The starting design was a 126-residue nanobody, modelled with its CDR loops and several framework residues against a helix and neighbouring strands of a phosphomannomutase from Campylobacterales (possibly one domain of it).

Target sequence: MKRIIIEDKIFELSQIKQLYPAVEVFTGINDEVTQISLEWMDMESKGRVEVKRYAIFIVFKDDAKISFYYESREKLNIALKNIILK

Starting nanobody: QVQLVESGGGLVQAGGSLRLSCAASGLTSSLYSMAWFRRAPGKEREFVAAIRWGGGSTYYADSVKGRFTISRDHAKNTVSLQMNSLRPEDTAVYYCAAHRPLYSGRPSDGPATTYWGQGTRVTVSA

This is the structural model for those sequences.
């Protein structure tokens, strides 16, 4: 059974529904925060939106969720490169 | 179910004006950001203008600031791009895009999603 290792934690690939990076940004409406894709960030929002933090999200088939947060795009990128699939 | 359809493209002389429209269907909320991108022949797609979320904040690429105006009509579920003082360098296929963000604590079938229109051609003759 294949496993995935993220931040030294081991997950069974068969139990994962979704695994994706994202960026949490302030909407500018009160203190509201939302998640946008890295692609949208790069195409539309780069330098024009206040970033709260970067993340890797895992959603399991039972709808449980685990989050890994990063303070910068560079740290997120390093974390993504370090993901191991066995 | 989400569909974006652009209209209003065409041929115009330099210095002229055009107004592009994008009709959105299948959007059930005002939480989408709407934007225009363009692709000139032989170039990569580039950002033109955006309206973010329901708050109506607008942003423009430096190359179009002061000449182009983006607006959104939530009742008609449309976004428009008024293009004034057009230059030959504005020649491109213009694409409407919508981005549905993911809000914490709300049901979602997946991560934040971008939807694209088919594009409308704008040609600015010298």
């Amino acid at each position: 059974m294949k496993r995935i290792i993220i931040e030294d934690k081991i997950f069974e690939l068969s139990q994962i529904k979704q695994l994706y990076p994202a960026v949490e940004v302030f909407t500018g409406i009160n203190d509201e925060v939302t998640q946008i894709s890295l692609e949208w960030m790069d195409m539309e929002s780069k330098g024009r939106v206040e970033v709260k933090r970067y993340a890797i999200f895992i959603v399991f088939k039972d709808d449980a969720k685990i989050s890994f947060y990063y303070e910068s795009r560079e740290k997120l990128n390093i974390a993504l490169k370090n993901i191991i699939l066995k | 179910q989400v569909q974006l359809v652009e209209s209003g493209g065409g041929l115009v002389q330099a210095g002229g004006s055009l107004r592009l429209s994008c009709a959105a269907s299948g959007l059930t909320s005002s939480l989408y950001s709407m934007a225009w991108f363009r692709r000139a022949p032989g170039k990569e797609r580039e950002f033109v203008a955006a309206i973010r979320w329901g708050g109506g904040s607008t942003y423009y690429a430096d190359s179009v600031k002061g000449r182009f105006t983006i607006s959104r009509d939530h009742a008609k579920n449309t976004v428009s791009l008024q293009m004034n003082s057009l230059r030959p360098e504005d020649t491109a296929v213009y694409y409407c895009a919508a981005h549905r963000p993911l809000y914490s604590g709300r049901p979602s079938d997946g991560p934040a999603t971008t939807y694209w229109g088919q594009g409308t051609r704008v040609t600015v003759s010298a």

Residues are numbered sequentially along each chain, not by an antibody scheme. On the target helix, W40 lay against binder A35, F37, A97, H99 and T114, while E44 formed a salt bridge with binder R52. Binder L102, in CDR3, paired its backbone with that of target Q35, and binder P111 rested on target Y20.

All structures and effects on binding here were computed, and none has been tested experimentally. Each mutant was built on and compared with the template, the best design up to that point.

## Mutant 1: R52N/H99S/A112F

Against the target, R52N/H99S/A112F was predicted to perform far worse than the template. Binder R52 had paired with target E44, H99 had touched target I36, S37 and W40, and A112 had met target I36. The mutant could not be placed reliably, so lost charge, lost packing and crowding by phenylalanine were all only possible causes.

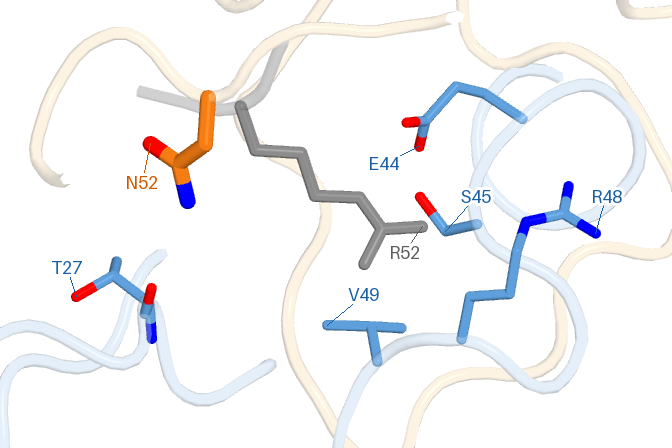
R52N laid onto the template's pose near target E44 and R48, with the old side chain gray, the new one orange and target residues blue. In every panel, a dashed line is a polar contact in that particular model; the discussion ignores those that don't recur across predictions.

## Mutant 2: P111W/T114Y

Grafting P111W/T114Y onto the template greatly loosened its predicted grip. Binder P111 and T114 had lain against target Y20 and W40, respectively. No dependable pose emerged; perhaps large aromatic rings did not fit where compact side chains had sat.

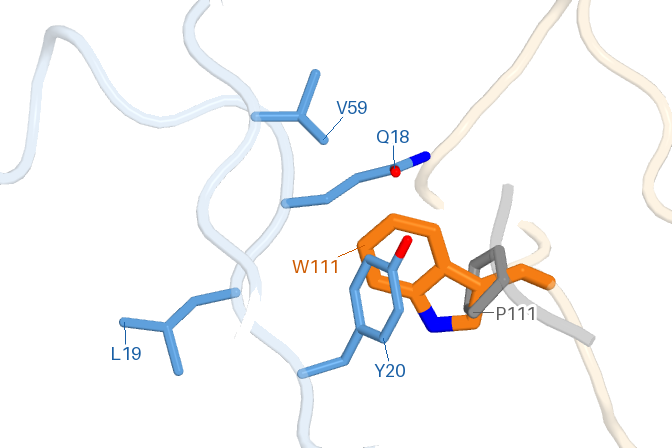
P111W laid onto the template's pose near target Q18 and Y20.

## Mutant 3: A50I/H99W/T114V

Predicted binding after A50I/H99W/T114V was far worse than the template's. Binder A50 had touched target E44, while H99 and T114 bordered target W40. The new geometry was uncertain, but isoleucine and tryptophan may have crowded the helix.

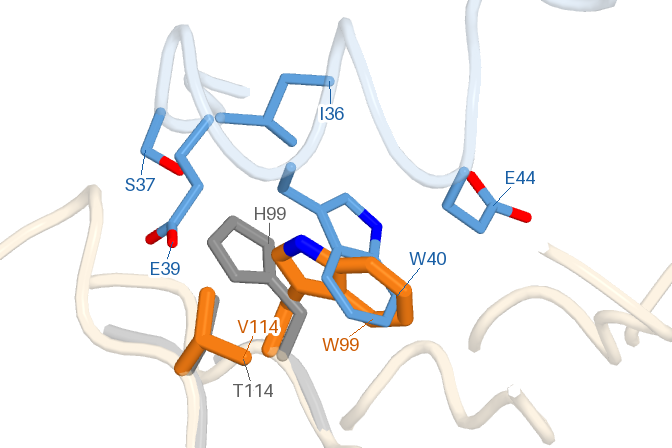
H99W/T114V laid onto the template's pose near target S37 and W40.

## Mutant 4: R52P/L102V

R52P/L102V fared far worse than the template in the model, with no trustworthy pose. Proline removed the charge that had paired with target E44 and may have distorted CDR2. Valine could in principle keep binder L102's backbone hydrogen bonds to target T34 and Q35, though its effect was not isolated.

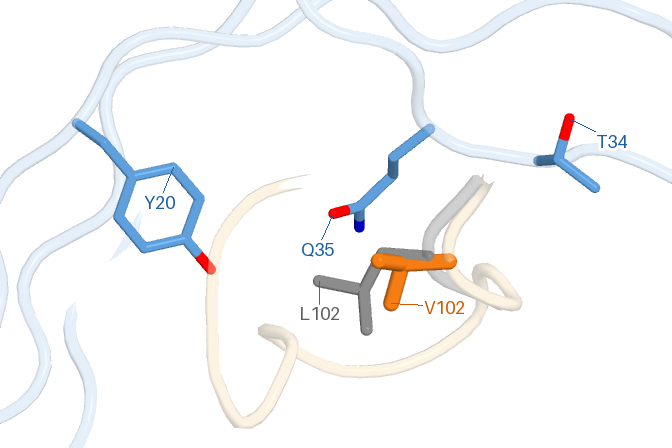
L102V with target Y20, T34 and Q35.

## Mutant 5: G54S/A112P

Adding G54S/A112P improved the template's predicted grip. Binder A112 had touched only target I36, whereas P112 also reached Y20, Q35 and S37. Binder S54 met target I29, where glycine had made no steady contact. Elsewhere, binder F37 lost its packing on target E44, and R52 its packing and hydrogen bond with target R48.

Proline's ring plausibly filled space against the strands while stiffening CDR3, although serine may have shared the credit. Both replacements entered the template.

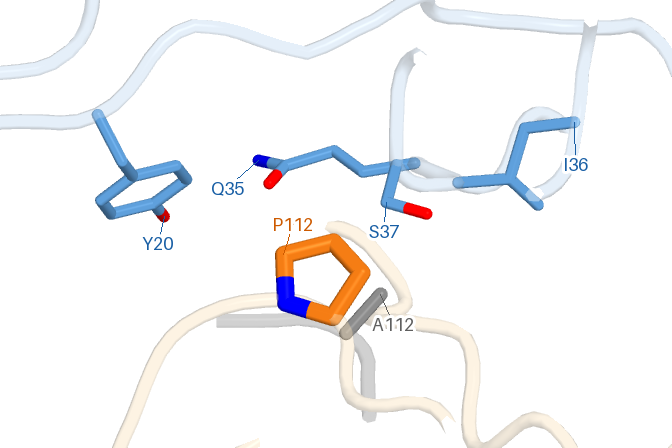
A112P with target Y20, Q35, I36 and S37.

## Mutant 6: R52Y/W53Q/S104K

Computed binding after R52Y/W53Q/S104K fell far below the template's, and the pose was unresolved. Binder R52 had paired with target E44, W53 had covered target V25, T27, T34 and I36, and S104 had only grazed target V33. Losing both a salt bridge and a broad packing surface was a plausible cause.

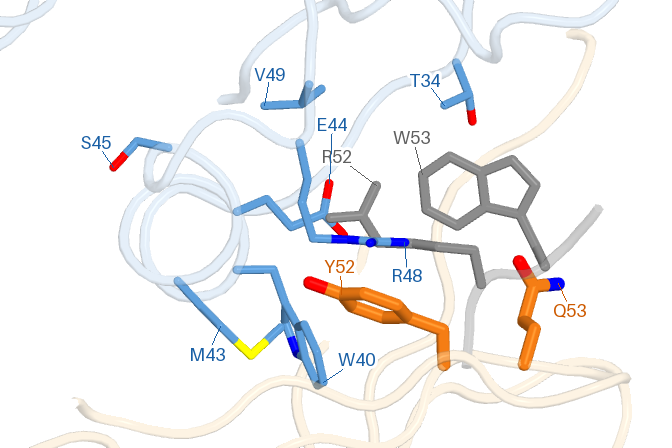
R52Y/W53Q with target T34, E44 and R48.

## Mutant 7: R52K/Y59Q/A97H

Against the target, R52K/Y59Q/A97H was predicted to do far worse than the template, and no reliable complex emerged. Lysine kept the charge facing target E44 but lacked arginine's reach and forked tip. Binder Y59's packing on target R48 may also have suffered, and histidine may have overfilled A97's place beside target W40.

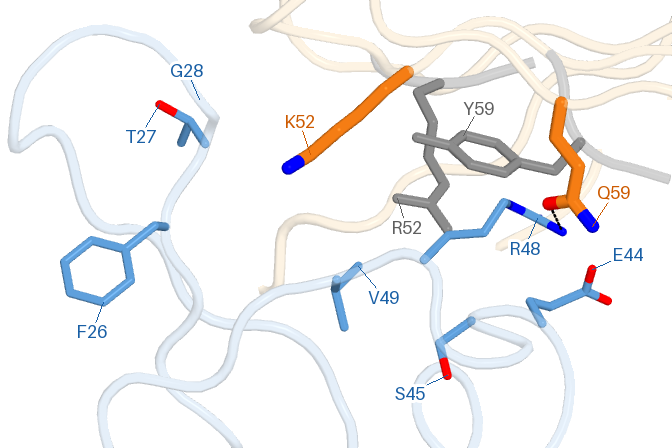
R52K/Y59Q with target E44, R48 and V49.

## Mutant 8: S104P/P111E

Grafting on S104P/P111E sharply weakened the template's modelled grip and left the pose in doubt. Binder S104 had scarcely met target V33, while P111 had rested on target Y20. Adding one proline and removing another could have reshaped CDR3, and glutamate probably suited an aromatic neighbour poorly.

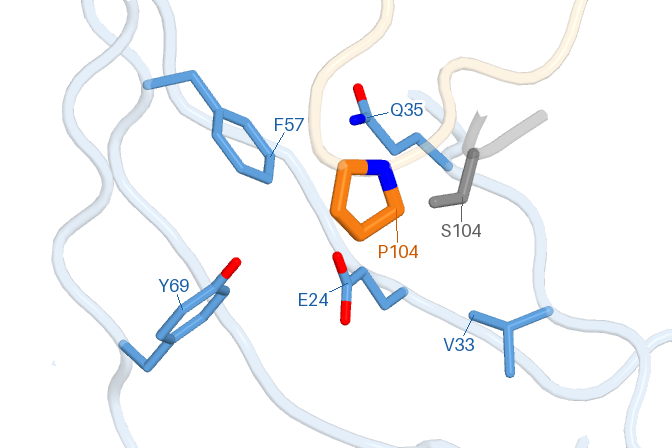
S104P laid onto the template's pose near target V33 and Q35.

## Mutant 9: S33R/L102Y

Predicted binding after S33R/L102Y was far worse than the template's. Binder Y102 kept leucine's contacts with target T34 and Q35. Binder R33 touched target W40, as serine had, and gained a salt bridge to target E44, but binder R52 lost its own. The arginines may have competed for one carboxylate, though that exchange did not clearly explain so large a drop.

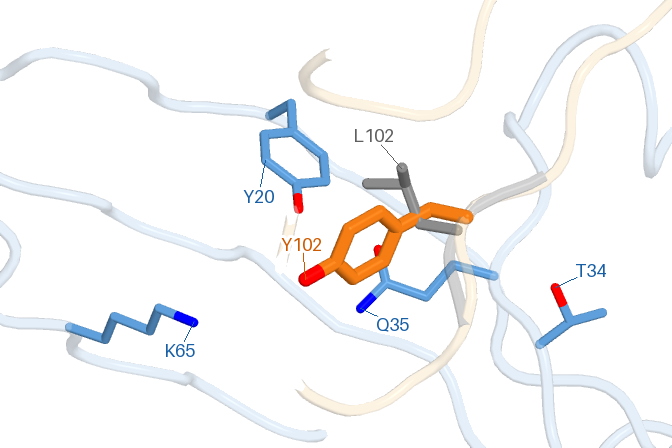
L102Y with target Y20, T34, Q35 and K65.

## Mutant 10: H99P/L102K/P112A

H99P/L102K/P112A performed far worse than the template in the prediction, with no settled placement. Proline could not supply binder H99's hydrogen bond to the backbone of target S37, and lysine added charge near target Q35. Returning to A112 probably also gave up packing on target Y20, Q35 and S37.

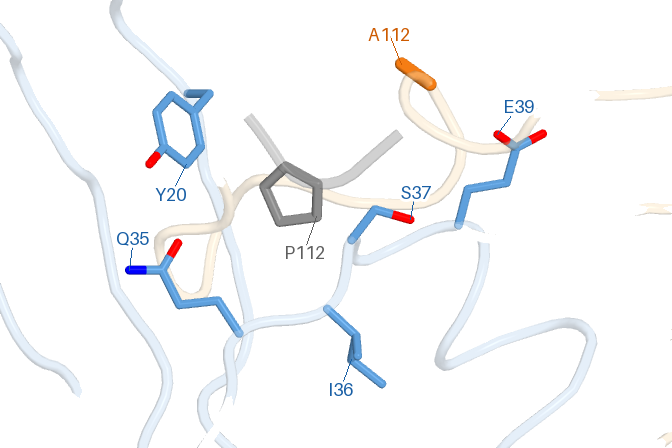
P112A laid onto the template's pose near target Y20, I36 and S37.

## Mutant 11: L31I/Y103G

Introducing L31I/Y103G tightened the template's predicted grip. Binder position 31 made no steady contact before or after, and glycine gave up Y103's packing on target E32 and T34. Binder L102 also lost its hydrogen bond to target T34, and P112 its contact with target Q35.

In exchange, binder Y32 settled onto target V25, T34 and I36, and binder R52 no longer lay near the like charge of target R48. The benefit therefore seemed indirect, perhaps arising as the loops repacked. Both replacements were carried forward.

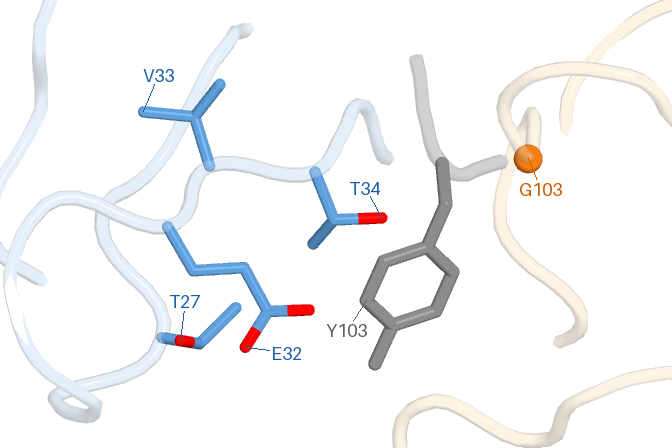
Y103G with target E32, V33 and T34.

## Mutant 12: S33A/H99E/G110E

Computed binding after S33A/H99E/G110E was better than the template's. Binder E99 kept histidine's packing on target I36 and W40 and its hydrogen bond to the S37 backbone, and added one to the S37 side chain. Binder A33 packed against target W40, where serine had hydrogen-bonded to W40 and E44. Binder E110, like the glycine before it, only brushed target Y20.

Binder F47 and R52 regained contacts with target R48, and the G105 backbone bonded to target Q35, while binder F37 left target W40, and F47 and A50 left target E44. A carboxylate accepts hydrogen bonds well from serine, and a methyl group suits an indole ring, so either may have helped. All three replacements joined the template.

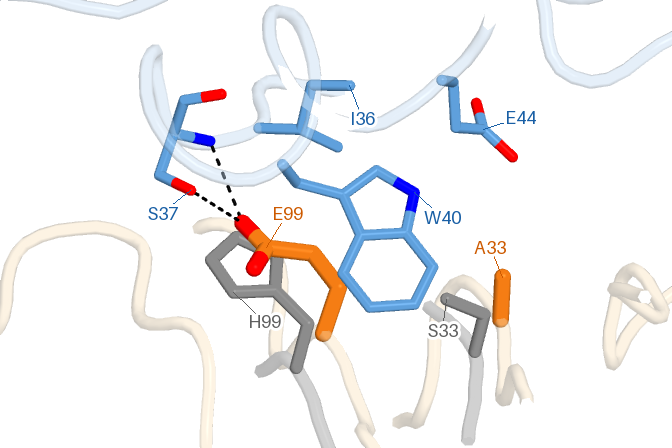
S33A/H99E with target I36, S37, W40 and E44.

## Mutant 13: P111I/T113L

Against the target, P111I/T113L was predicted to fare far worse than the template. Binder P111 had lain on target Y20, while T113 had hardly reached target S37. With no credible pose to inspect, a change in loop shape on losing proline was only a reasonable guess.

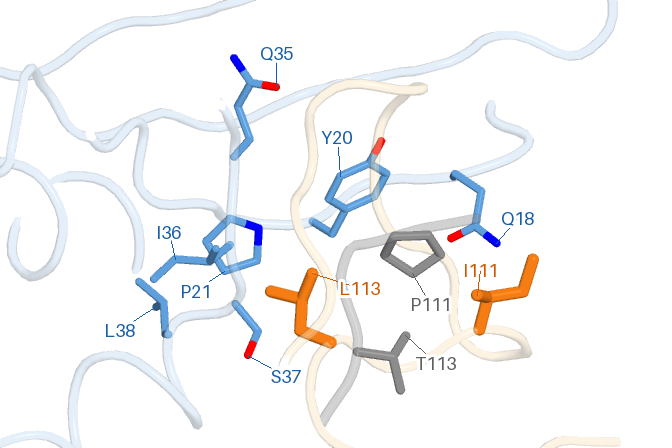
P111I/T113L laid onto the template's pose near target Y20 and S37.

## Mutant 14: Y32I/S54W/S108L

Grafting Y32I/S54W/S108L onto the template greatly loosened its computed grip and left its placement unclear. Isoleucine probably could not match binder Y32's coverage of target V25, T34, I36 and W40. Bulk was also added at binder S54, which had skimmed target I29, and S108, whose backbone had bonded to target Y20.

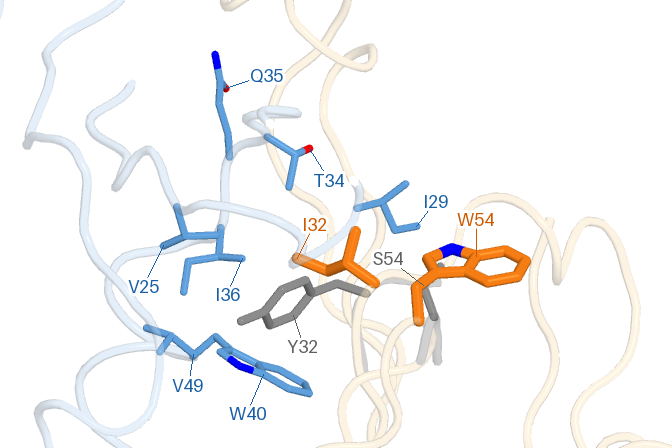
Y32I/S54W with target V25, I29, I36 and W40.

## Mutant 15: Y32K/E99R

Predicted binding after Y32K/E99R was far poorer than the template's. Binder Y32 and E99 had both packed against target I36 and W40, with E99 also bonding to target S37. The pose was unreliable, but two long, positive side chains were probably ill suited to this largely nonpolar patch.

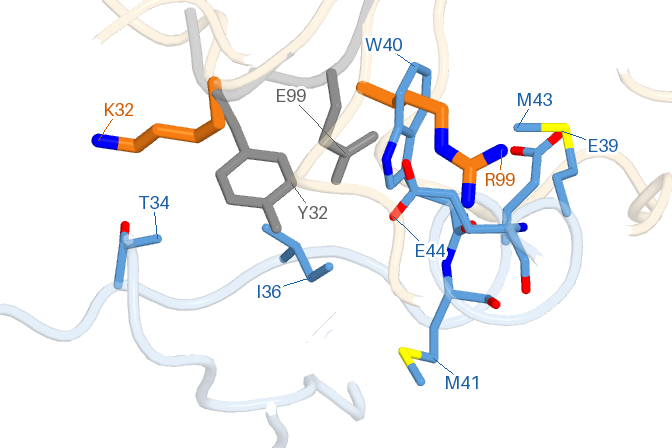
Y32K/E99R laid onto the template's pose near target I36 and W40.

## Mutant 16: A35S/G105L/P112L

A35S/G105L/P112L did far worse than the template in the model and yielded no convincing complex. Binder A35 had touched target W40, G105 had bonded to target Q35, and P112 had fitted against target Y20, I36 and S37. Leucine, with neither glycine's backbone freedom nor proline's constraint, may have disturbed CDR3.

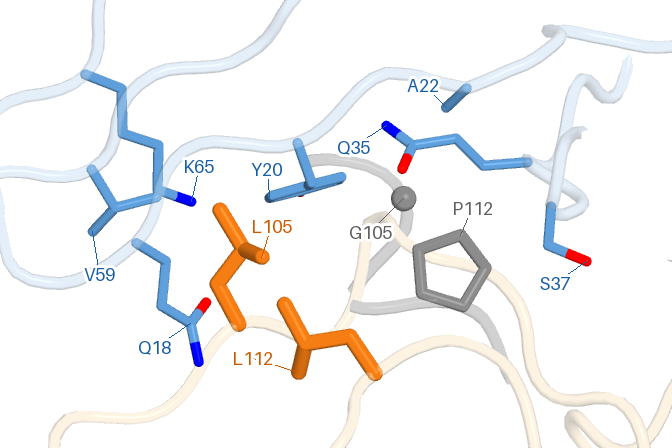
G105L/P112L with target Y20, Q35 and S37.

## Mutant 17: Y32H/A33I/T114K

Adding Y32H/A33I/T114K severely weakened the template's predicted grip. All three original binder residues had touched target W40, and T114 had also hydrogen-bonded to target S37. The new contacts could not be established, though altered size and polarity around that tryptophan may have spoiled the fit.

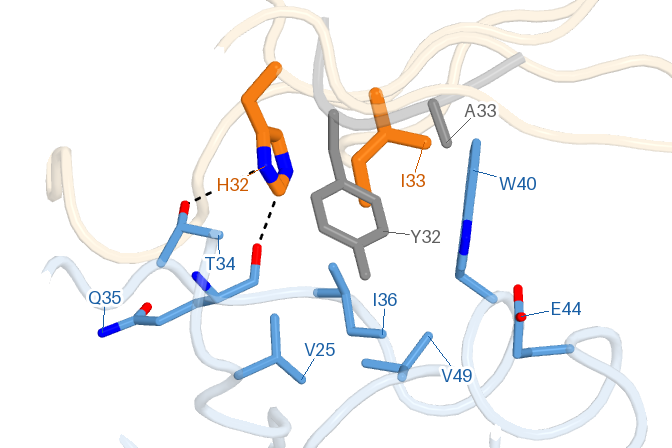
Y32H/A33I with target V25, I36 and W40.

## Mutant 18: E99M/T114G

Modelled binding after E99M/T114G was far worse than the template's, with the pose undetermined. Binder E99 and T114 had both hydrogen-bonded to target S37 and lain against target W40. Methionine and glycine were unlikely to replace those bonds, and glycine offered no side chain for packing.

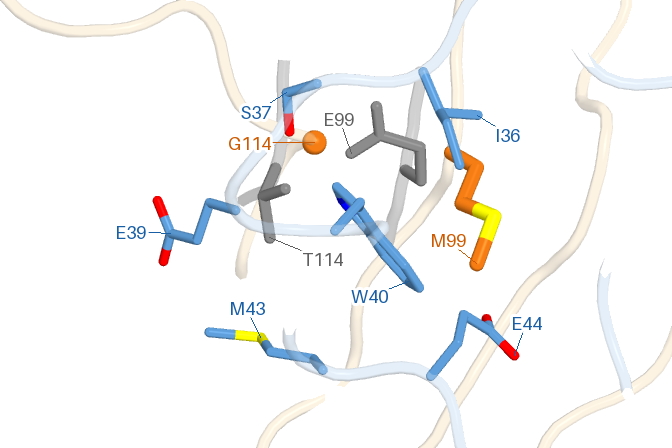
E99M/T114G with target S37, E39 and W40.

## Mutant 19: E99N/G105L/P111E

Against the target, E99N/G105L/P111E was predicted to perform far worse than the template and could not be positioned with confidence. The shorter asparagine may have missed target S37, while the other replacements may have disrupted binder G105's bond to target Q35 and P111's packing on target Y20.

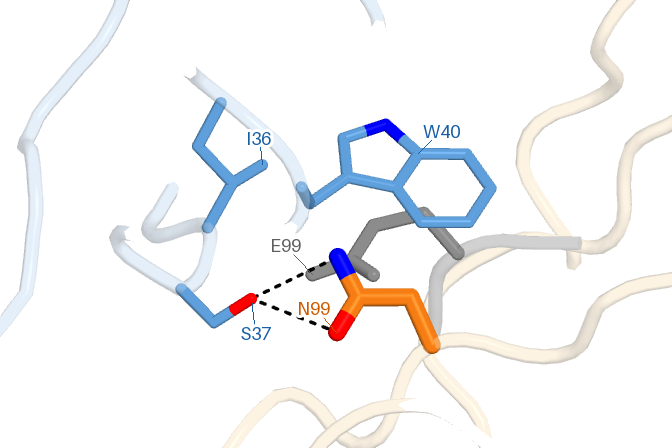
E99N with target I36, S37 and W40.

## The design and its interface

The best design was mutant 12, carrying L31I/S33A/G54S/H99E/Y103G/G110E/A112P. It was predicted to bind far better than the start, with a confidently modelled interface.

Final nanobody: QVQLVESGGGLVQAGGSLRLSCAASGLTSSIYAMAWFRRAPGKEREFVAAIRWSGGSTYYADSVKGRFTISRDHAKNTVSLQMNSLRPEDTAVYYCAAERPLGSGRPSDEPPTTYWGQGTRVTVSA

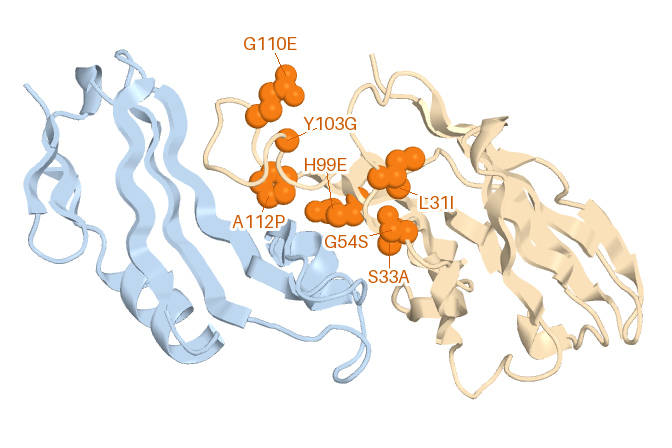
The whole final complex, with the target pale blue, the binder pale orange and side chains that differ from the start as orange spheres.

Because every mutant combined replacements, preferences at single positions remain inferences. Around target W40, the predictions favored small binder residues, A33, A35 and A97, with the aromatic Y32 extending onto target V25, T34 and I36. They favored hydrogen-bonding side chains, binder E99 and T114, at target S37, and arginine at binder position 52 to pair with target E44.

Along the strands, they favored compact prolines at binder positions 111 and 112 against target Y20, in a CDR3 whose backbone could bond to target Q35 through L102 and G105, and to target K65, Y20 and Q18 through P107, S108 and D109. They argued against combinations that crowded target W40, put positive charge beside it, removed the partners of target S37, replaced binder R52, or exchanged binder G105, P111 or P112 for larger residues.